Designing a nanobody against NADPH-dependent 7-cyano-7-deazaguanine reductase

The target, NADPH-dependent 7-cyano-7-deazaguanine reductase, is modeled with this sequence: MPNTDVSSLSMLGQQTETAQSPEEAVLEKVPSNHAGTDYVVRFTAPEFTSLCPMTGQPDFAHIVIDYIPGEWLVESKSLKLFLHSFRNHGAFHEDCSIYIAKRIVELLDPRWLRIGAYWYPRGGIPIDVFWQTGKPPEGVWLPEQGVATYRGRG

The starting binder is a 122-residue nanobody: DVQLVESGGGSVQAGGSLRLSCAASGRRINRYTMAWFRQAPGKEREFVVAIRVLFEDTSYADSVKGRFTISVDNAKDTVYLQMNSLKPEDTAVYYCAARPSDRSSGGDKVYWGLGTQVTVSS

Backbone model:
């Protein structure tokens, strides 16, 4: 058959042994009705949960994602389920934060996207992770994410 | 839809080097997994290397590890294959391929270039 054996392309990804890994989670997109309008969509996950890869203990973060849509919006139920798929997934804070953002970029191909991930410490150093796809378009108002600096006992 | 155009093929003596290019148009490559495959006469097409562009994750076939290097120029939407220490068994038509990296949305179509010939003489 001249049609391609696509199994070789799929051999790139390493799958986790968990049944509910983030790599297996389904993200869906819906068409934007306002593709010509520059506006910011914000998602907030104030109780995001994953596992520490070294200790297996829960890690918690307040995640804020802002994006300026192109042709697509992320379907919100699939995003919720995608974020929930991390609950038993071990990853360093930096890797987890960047993975989430890049998965959404691959799905949506947005005009612009940023993530702010504000990790709660487990008796140690609070870690914040920030990433963006590039320089934001000019003339777009980008609200502050407004997440207070973690101070331990709050 | 993405269109892929390969270039850089040719003839070289064993031990030599070639650099293949795959220029993409129609879509940005940063949402794609890009790959090279090759097909020698009378053989089935075989995997050479792939890169999930945005994550920069690479995977090489054992037969080319240490000799071939894939790289990306995101600004030009172009993927390169640097082939060093070439052997006669590397003689094949080399194809560039692309598929959307986000497999959870069900976009499974693979786009192929027309191929570029690489010939390695003894």
């Amino acid at each position: 058959m001249p049609n391609t054996d696509v199994s070789s392309l799929s051999m790139l990804g390493q799958q986790t042994e968990t049944a509910q890994s983030p790599e297996e989670a389904v993200l869906e997109k819906v068409p934007s009705n306002h593709a010509g309008t520059d506006y910011v969509v914000r998602f907030t996950a104030p109780e995001f949960t994953s596992l520490c890869p070294m200790t297996g203990q829960p890690d918690f973060a307040h995640i804020v994602i802002d994006y300026i849509p192109g042709e697509w919006l992320v379907e919100s139920k699939s995003l919720k389920l995608f974020l929930h798929s991390f609950r038993n997934h071990g990853a360093f804070h930096e890797d987890c934060s960047i993975y989430i953002a890049k998965r959404i970029v691959e799905l949506l191909d947005p005009r612009w996207l940023r993530i702010g991930a504000y990790w709660y410490p487990r008796g140690g150093i609070p870690i914040d992770v920030f990433w963006q796809t590039g320089k934001p378009p000019e003339g777009v108002w980008l609200p502050e994410q407004g997440v207070a600096t973690y101070r331990g006992r709050g | 839809d993405v269109q892929l155009v390969e270039s850089g093929g040719g003839s070289v003596q064993a031990g030599g080097s070639l650099r293949l290019s795959c220029a993409a148009s129609g879509r940005r490559i940063n949402r794609y997994t890009m790959a090279w495959f090759r097909q020698a006469p009378g053989k089935e097409r075989e995997f050479v290397v792939a890169i999930r562009v945005l994550f920069e994750d690479t995977s090489y076939a054992d037969s080319v590890k240490g000799r071939f290097t894939i790289s990306v120029d995101n600004a030009k939407d172009t993927v390169y294959l640097q082939m060093n220490s070439l052997k006669p068994e590397d003689t094949a038509v080399y194809y560039c391929a692309a598929r959307p990296s986000d497999r959870s949305s069900g976009g499974d179509k693979v786009y192929w270039g027309l191929g570029t010939q690489v010939t390695v003489s003894s």

The site combines a target helix bearing Tyr99, Lys102, Arg103, Val105, Glu106 and Leu107 with the stretch from Glu23 to Glu28 and the loop residues Glu71, Asp109 and Thr133. Numbering is sequential along each chain, with no antibody scheme. All mutations are in the binder, and each step builds on the current lead, the best design so far. Every structure here is a model, and every effect on binding is a computed estimate that no experiment has checked.

What does Arg99Tyr + Asp102Ile + Ser105Tyr do to the starting design? It ranks far lower. In the binder's CDR3, Arg99 rested on target Leu9, Asp102 lay against target Glu106 and Leu107, and Ser105 only grazed that leucine. With the new side chains, the model cannot place the binder reliably. Three large, mostly nonpolar groups may be too much for this loop.

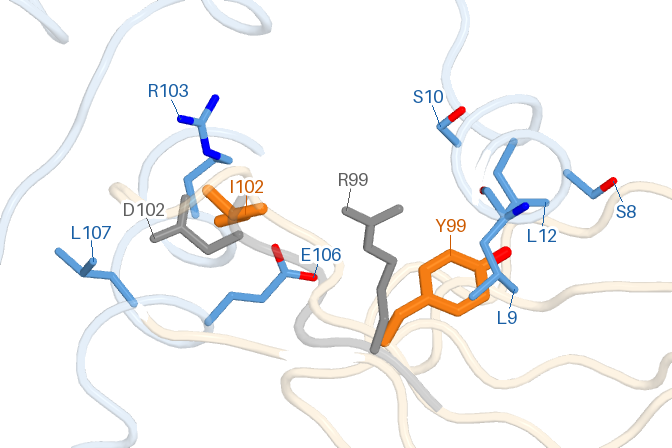
Asp102Ile and Arg99Tyr are laid onto the earlier pose near target Leu9, Glu106 and Leu107, with old side chains gray, new ones orange and target residues blue. Only one of the repeated predictions is pictured each time, with dashes for its possible hydrogen bonds; the discussion ignores those that don't recur across predictions.

How does Arg99Lys + Ser101Ala fare? The pair ranks higher and becomes the current lead. Binder Lys99 gives up the contact with target Leu9, while Ala101 sits against target Glu106 as the serine did. The pose shifts: binder Ser104 leaves target Val26, but binder Arg103 gains a hydrogen bond to the backbone of target Glu24, and binder Ser105 gains one to target Lys29. The benefit may come from this resettling of CDR3.

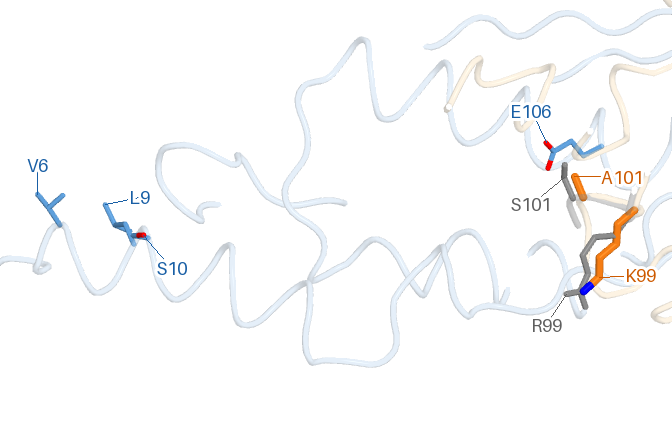
Arg99Lys and Ser101Ala are shown with target Val6, Leu9, Ser10 and Glu106.

What follows from Arg31Lys + Thr33Ile + Leu54Ile + Lys109Arg? The predicted effect is strongly negative. Binder Arg31, in CDR1, lay against target Glu106 and Asp109. Leu54, in CDR2, covered target Lys102, Val105 and Glu106 and made a backbone hydrogen bond to that lysine. The other two positions had no lasting contact. The mutations look mild, yet no dependable pose emerges, and the contacts do not reveal why.

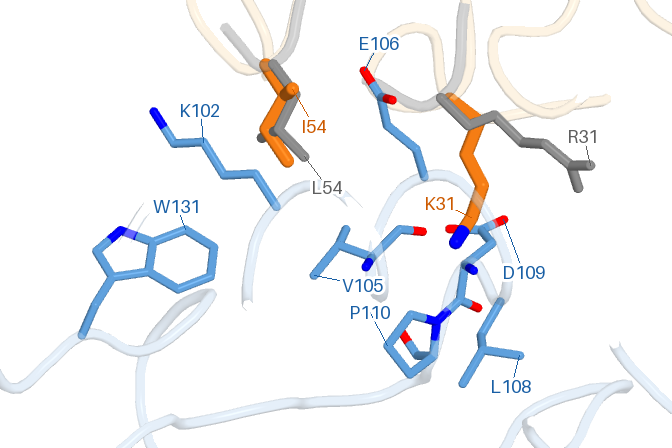
Leu54Ile and Arg31Lys are overlaid on the earlier pose beside target Lys102, Val105, Glu106 and Asp109.

Where does Phe55His + Ala101Lys + Ser104Glu rank? Far below the current lead. Binder Phe55 spread across target Tyr99, Lys102, Arg103 and Glu106, Ala101 touched Glu106, and Ser104 hydrogen-bonded to the backbone of target Leu27. The variant's placement is uncertain. Histidine offers a smaller, more polar ring, and the two long charged side chains may fit poorly where small ones sat.

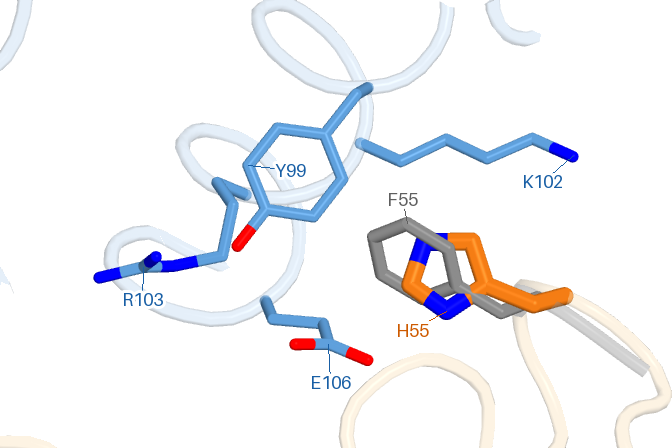
Phe55His is placed on the earlier pose among target Tyr99, Lys102, Arg103 and Glu106.

What about Asn30Trp + Arg31Gln + Met34Val + Leu54Ile? This step is predicted to boost binding, and all four mutations are carried forward. Where binder Asn30 hardly reached the target, Trp30 lies on target Val105 and Thr133 and hydrogen-bonds to Asp109. Tryptophan suits such a spot, having both a broad nonpolar face and a donor NH. Gln31 removes a positive charge near target Lys29 and hydrogen-bonds to the backbone of target Glu106 and Leu107.

Binder Ile54 keeps the leucine's packing without its backbone hydrogen bond, and Val34 makes no regular contact. Elsewhere, binder Arg28 meets target Asp109, while Phe55 and Asp102 stop packing against target Glu106 and the bond to target Glu24 goes. The new CDR1 contacts plausibly drive the gain, though no mutation is tested alone.

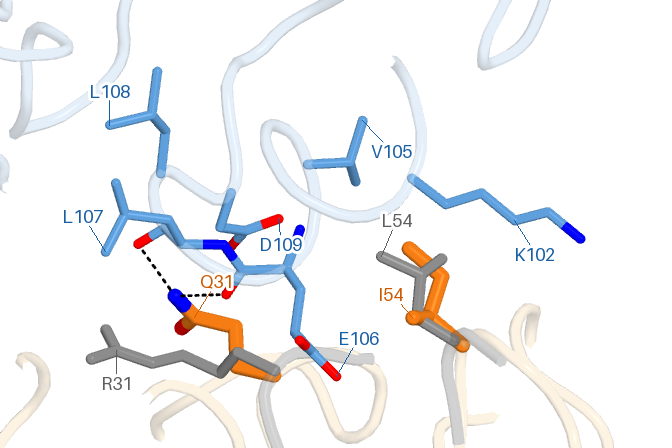
Arg31Gln and Leu54Ile appear near target Lys102, Val105, Glu106 and Asp109, with the old binder laid onto the new pose.

How does the lead respond to Trp30Arg + Gln31Arg + Thr33Ile + Asp108Gly? It ranks much worse, and no binding arrangement can be trusted. Binder positions 33 and 108 had no stable contacts, so suspicion falls on CDR1. Arginine could in principle pair with target Asp109, but it would be a poor substitute for tryptophan's ring over target Val105 and Thr133.

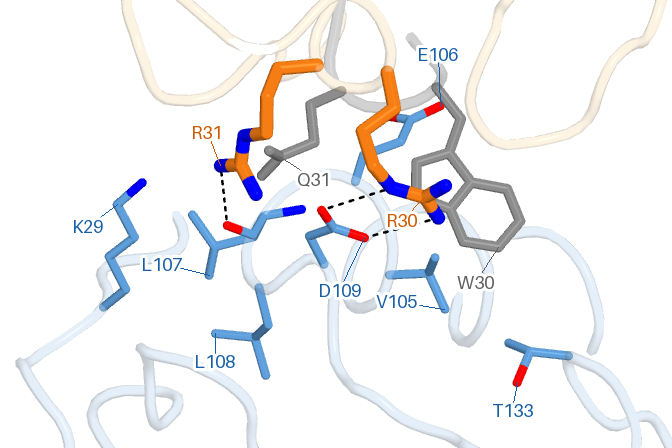
Gln31Arg and Trp30Arg are drawn with target Lys29, Val105, Asp109 and Thr133.

What is the effect of Ala50Tyr + Phe55Ile + Ala101Pro + Asp108Tyr? Predicted binding is sharply diminished. Of these binder residues, only Phe55, on target Tyr99, Lys102 and Arg103, and Ala101, on target Glu106, were in steady contact. Isoleucine stays hydrophobic but lacks the flat ring, and proline constrains the backbone. Either, or the two bulky tyrosines, could explain why the model finds no convincing fit.

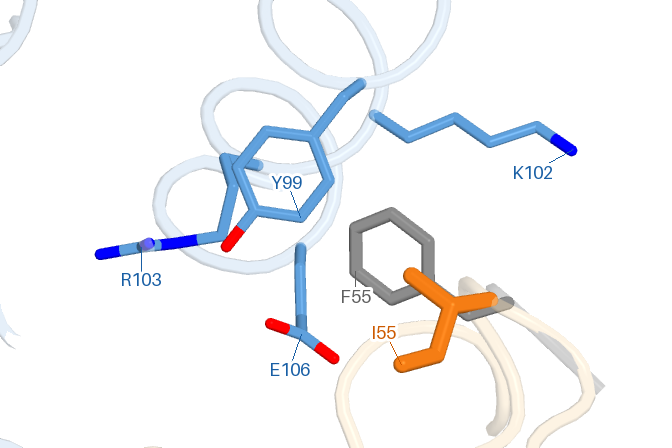
Phe55Ile is superimposed on the earlier pose next to target Tyr99, Lys102 and Arg103.

What comes of Thr33Ile + Gly107Asp + Lys109Arg? The ranking is essentially unchanged, and the current lead stays. None of these binder positions holds a contact before or after, although binder Arg103 regains its bond to the backbone of target Glu24. Ile33 and Arg109 are tolerated here, which suggests that they were not by themselves the trouble in earlier steps.

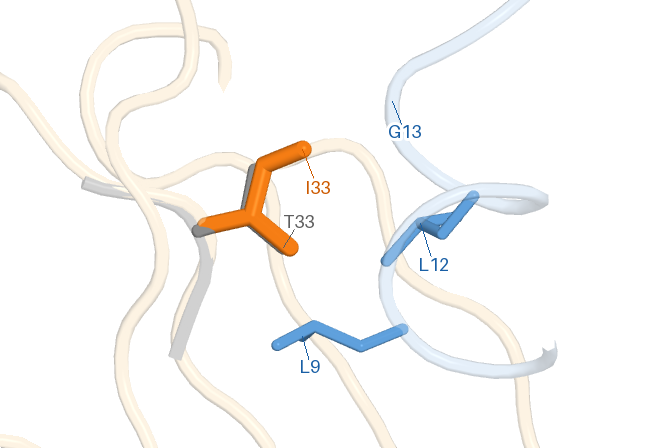
Thr33Ile is shown with target Leu9, Leu12 and Gly13.

How does Arg28Ile + Ala50Phe + Ile54Asn + Arg103Leu compare? It ranks far lower, with the binder's position unresolved. Binder Arg28 had leaned on target Asp109, and Ile54 on target Lys102, Val105 and Glu106, while the other two had no persistent partner. A likely cost is trading a positive charge beside an acid for a hydrocarbon, while putting a polar amide on a nonpolar patch.

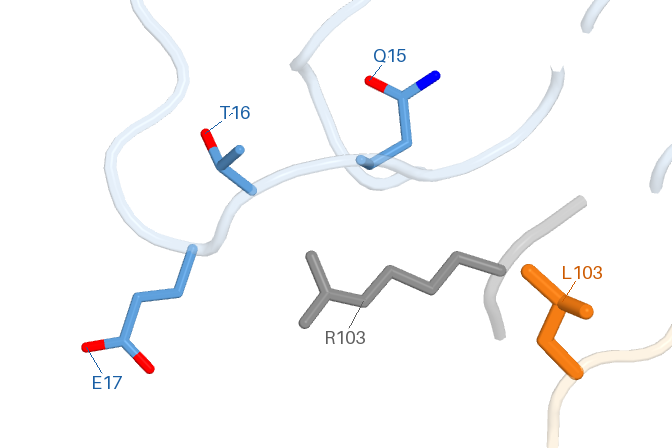
Arg103Leu is laid onto the earlier pose with target Gln15, Thr16 and Glu17.

What happens with Trp30Asn + Gln31Lys + Val34Met? The predicted effect is large and negative, and no credible pose remains. Binder positions 30 and 34 return to their starting residues. Asparagine is probably too small to cover target Val105 and Thr133, and lysine may not reproduce the glutamine's hydrogen bonds to the backbone of target Glu106 and Leu107.

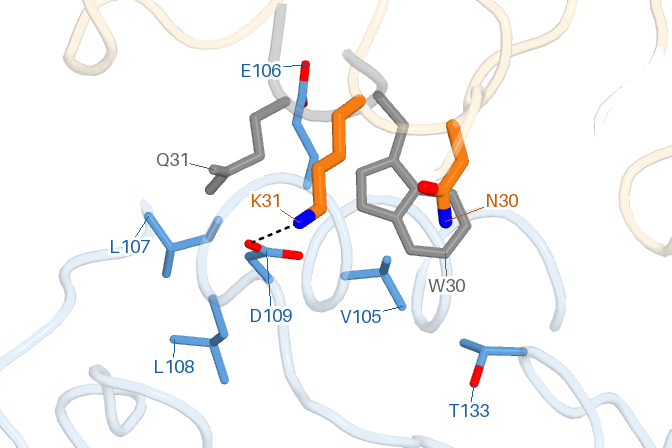
Gln31Lys and Trp30Asn are seen beside target Val105, Glu106, Leu107, Asp109 and Thr133.

And Arg27Ile + Arg52Asn + Asp108Asn? This variant ranks far worse and cannot be positioned with any certainty. Binder Arg27 formed a salt bridge with target Glu71, and Arg52 formed one with target Glu106, while Asp108 had no firm contact. Neutral replacements cannot keep either bridge. That loss presumably outweighs any relief from removing Arg52's charge near target Arg103.

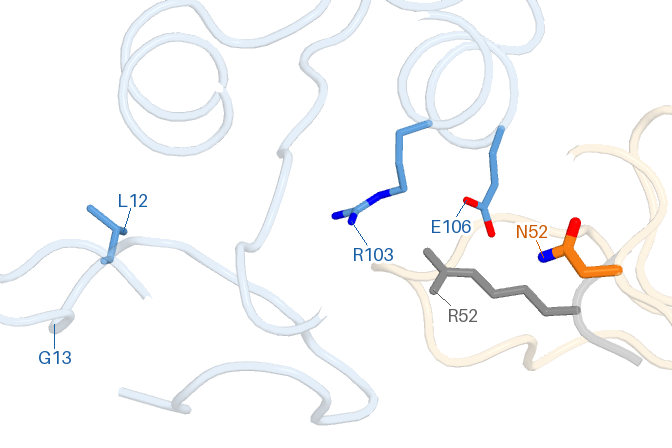
Arg52Asn is drawn with target Leu12, Gly13, Arg103 and Glu106.

What does Arg27Lys + Ile54Lys bring? It is predicted to diminish binding greatly, leaving no well-defined complex. Binder Lys27 retains the charge that paired with target Glu71, though with a different reach and geometry. Lys54 seems the more disruptive change, since it puts a positive charge where isoleucine packed against target Val105 and the already positive Lys102.

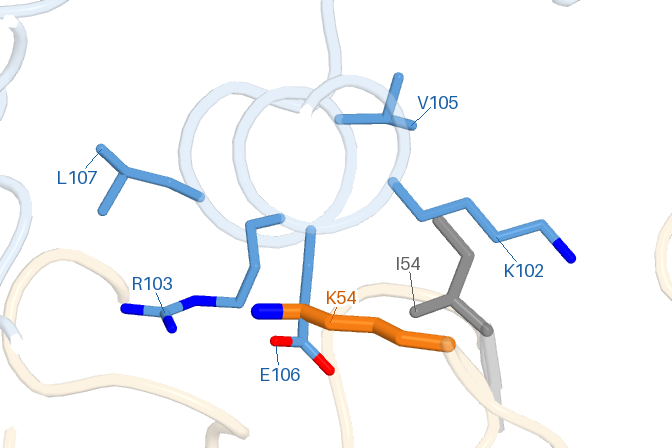
Ile54Lys is overlaid on the earlier pose near target Lys102, Arg103, Val105 and Glu106.

Where does Val53Ala + Asp108Lys + Lys109Arg land? It ranks higher and takes over as the current lead. None of the three binder positions touches the target consistently, before or after, but the pose shifts. Binder Gln31 exchanges its bonds to the backbone of target Glu106 and Leu107 for one to Asp109, and binder Asp102 no longer sits close to the like charge of target Glu106. Eased repulsion may help, but the contacts do not show how the mutations bring it about.

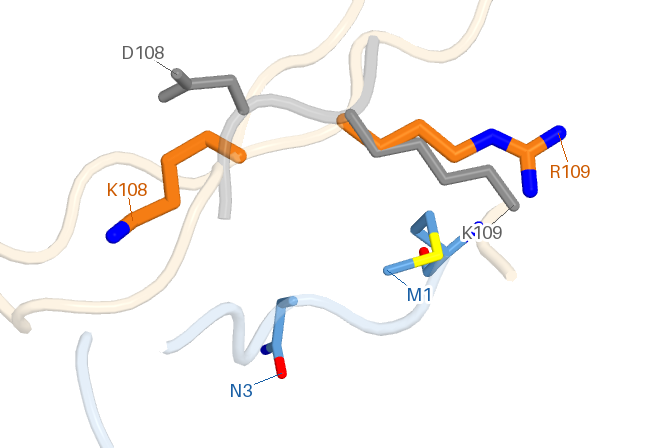
Asp108Lys and Lys109Arg are shown with target Met1 and Asn3, with the old binder laid onto the new pose.

How does Ile54Phe + Phe55Asn turn out? The pair ranks much lower, without a reliable pose. These binder neighbors together covered the target helix from Tyr99 to Glu106. A ring at 54 may crowd target Val105, while asparagine at 55 offers little surface to target Tyr99 or the long side chains of Lys102 and Arg103. Moving the aromatic group by one position apparently does not preserve the fit.

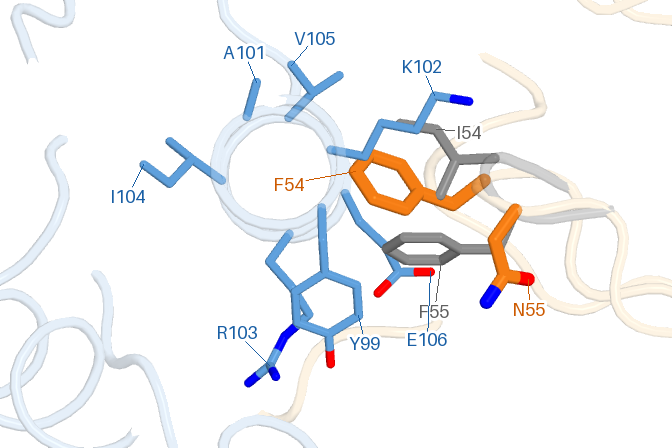
Ile54Phe and Phe55Asn are placed on the earlier pose by target Tyr99, Lys102, Arg103 and Val105.

What is the result of Phe55Pro + Asp102Gly + Arg103Met? The predicted effect is heavily negative, and the model settles on no clear arrangement. Besides Phe55 on the helix, the binder had Asp102 against target Leu107. Its Arg103 lay on target Glu24, hydrogen-bonded to the backbone of Glu23 and paired backbone to backbone with Leu27. Methionine lacks arginine's donor groups, and proline and glycine may reshape both loops while removing contact surface.

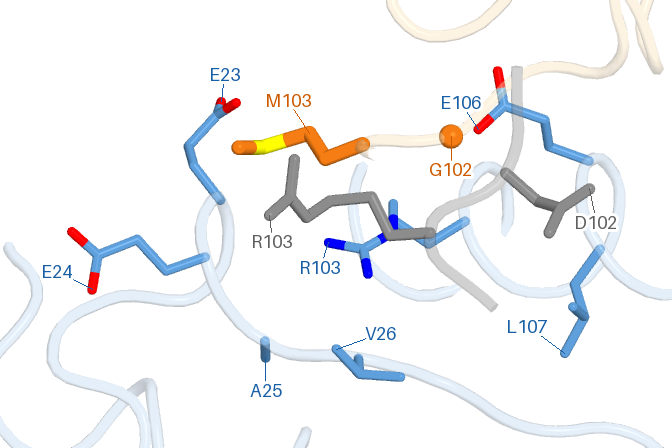
Arg103Met and Asp102Gly are superimposed on the earlier pose near target Glu23, Glu24 and Leu107.

What about Trp30Asn + Gln31Arg + Ile54Leu + Arg109Lys? It ranks far worse. All four restore starting residues, yet in this background the binder's placement becomes doubtful. The step removes binder Trp30 and Gln31, both hydrogen-bonded to target Asp109, and alters the side chain packed at 54 against target Val105. The lead may have come to depend on that CDR1 anchor.

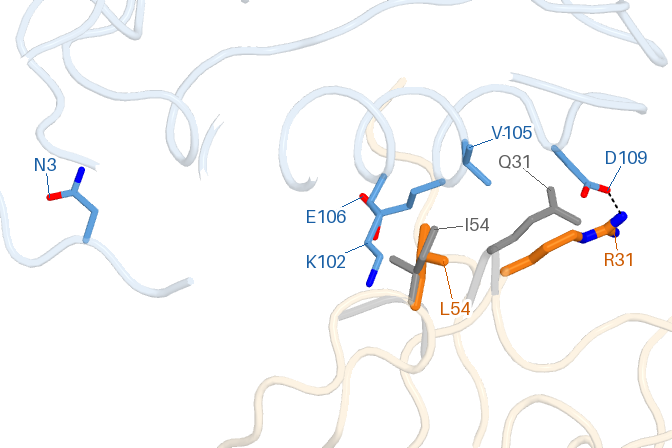
Ile54Leu and Gln31Arg are drawn with target Lys102, Val105, Glu106 and Asp109.

How does Ala101Pro + Ser104Asp + Ser105Thr perform? It ranks far lower, in a shifted pose. Binder Pro101 still touches target Glu106. Where Ser104 made only glancing contact, Asp104 hydrogen-bonds to the backbone of target Leu27 and forms a salt bridge with target Arg103, but it also approaches the like charge of Glu106. Thr105 loses both of the serine's hydrogen bonds to target Glu28.

Binder Arg103 gains a salt bridge to target Glu106 but releases Glu23, and binder Asp102 leaves target Leu107. The new charge pairs apparently cannot make up for what CDR3 loses.

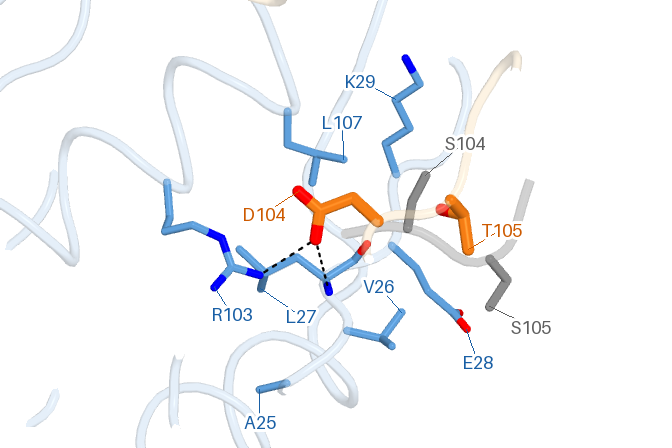
Ser104Asp and Ser105Thr appear with target Leu27, Glu28, Lys29 and Arg103, with the old binder laid onto the new pose.

What does Phe55Val + Ala101Leu + Ser104Lys + Gly106Val do? It is predicted to diminish binding severely, and no trustworthy pose is found. Valine likely covers less of target Tyr99, Lys102 and Arg103 than the binder's phenylalanine did. The other mutations enlarge small CDR3 residues: Ala101 against target Glu106, Ser104 brushing target Val26 to Glu28, and the unengaged Gly106. Crowding there may add to the cost.

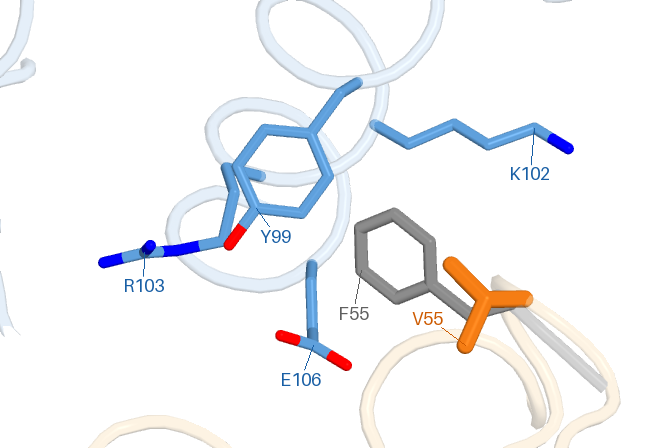
Phe55Val is laid onto the earlier pose among target Tyr99, Lys102, Arg103 and Glu106.

Which design is best overall? It is the lead carrying Asn30Trp + Arg31Gln + Met34Val + Val53Ala + Leu54Ile + Arg99Lys + Ser101Ala + Asp108Lys + Lys109Arg. It ranks far above the start, and its interface is predicted with confidence.

Its sequence is: DVQLVESGGGSVQAGGSLRLSCAASGRRIWQYTVAWFRQAPGKEREFVVAIRAIFEDTSYADSVKGRFTISVDNAKDTVYLQMNSLKPEDTAVYYCAAKPADRSSGGKRVYWGLGTQVTVSS

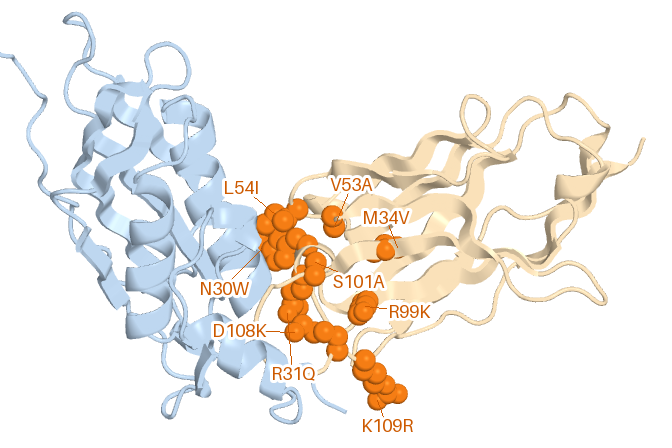
The whole final complex shows the target in pale blue, the binder in pale orange and the side chains that differ from the start as orange spheres.

What does this target want from a binder? The predictions favor a nonpolar cover for the helix, bordered by polar anchors. Binder Trp30 supplies a large ring over target Val105 and Thr133, Ile54 an aliphatic side chain on target Lys102, Val105 and Glu106, and Phe55 an aromatic face on target Tyr99, Lys102 and Arg103. Around them, binder Arg27 and Arg52 form salt bridges with target Glu71 and Glu106, while Arg28, Trp30 and the neutral amide of Gln31 gather at target Asp109. In CDR3, the models favor small residues at 101, 104 and 105, with Ser105 bonding to target Glu28, Asp102 resting on target Leu107, and Arg103 holding target Glu23, Glu24 and Leu27.

The predictions argue against replacing the rings at binder positions 30 and 55, putting polar or charged groups at 54, removing the anchoring arginines, or adding bulk or charge to the small CDR3 residues. Because every step changes several residues together, these preferences are inferences from combinations.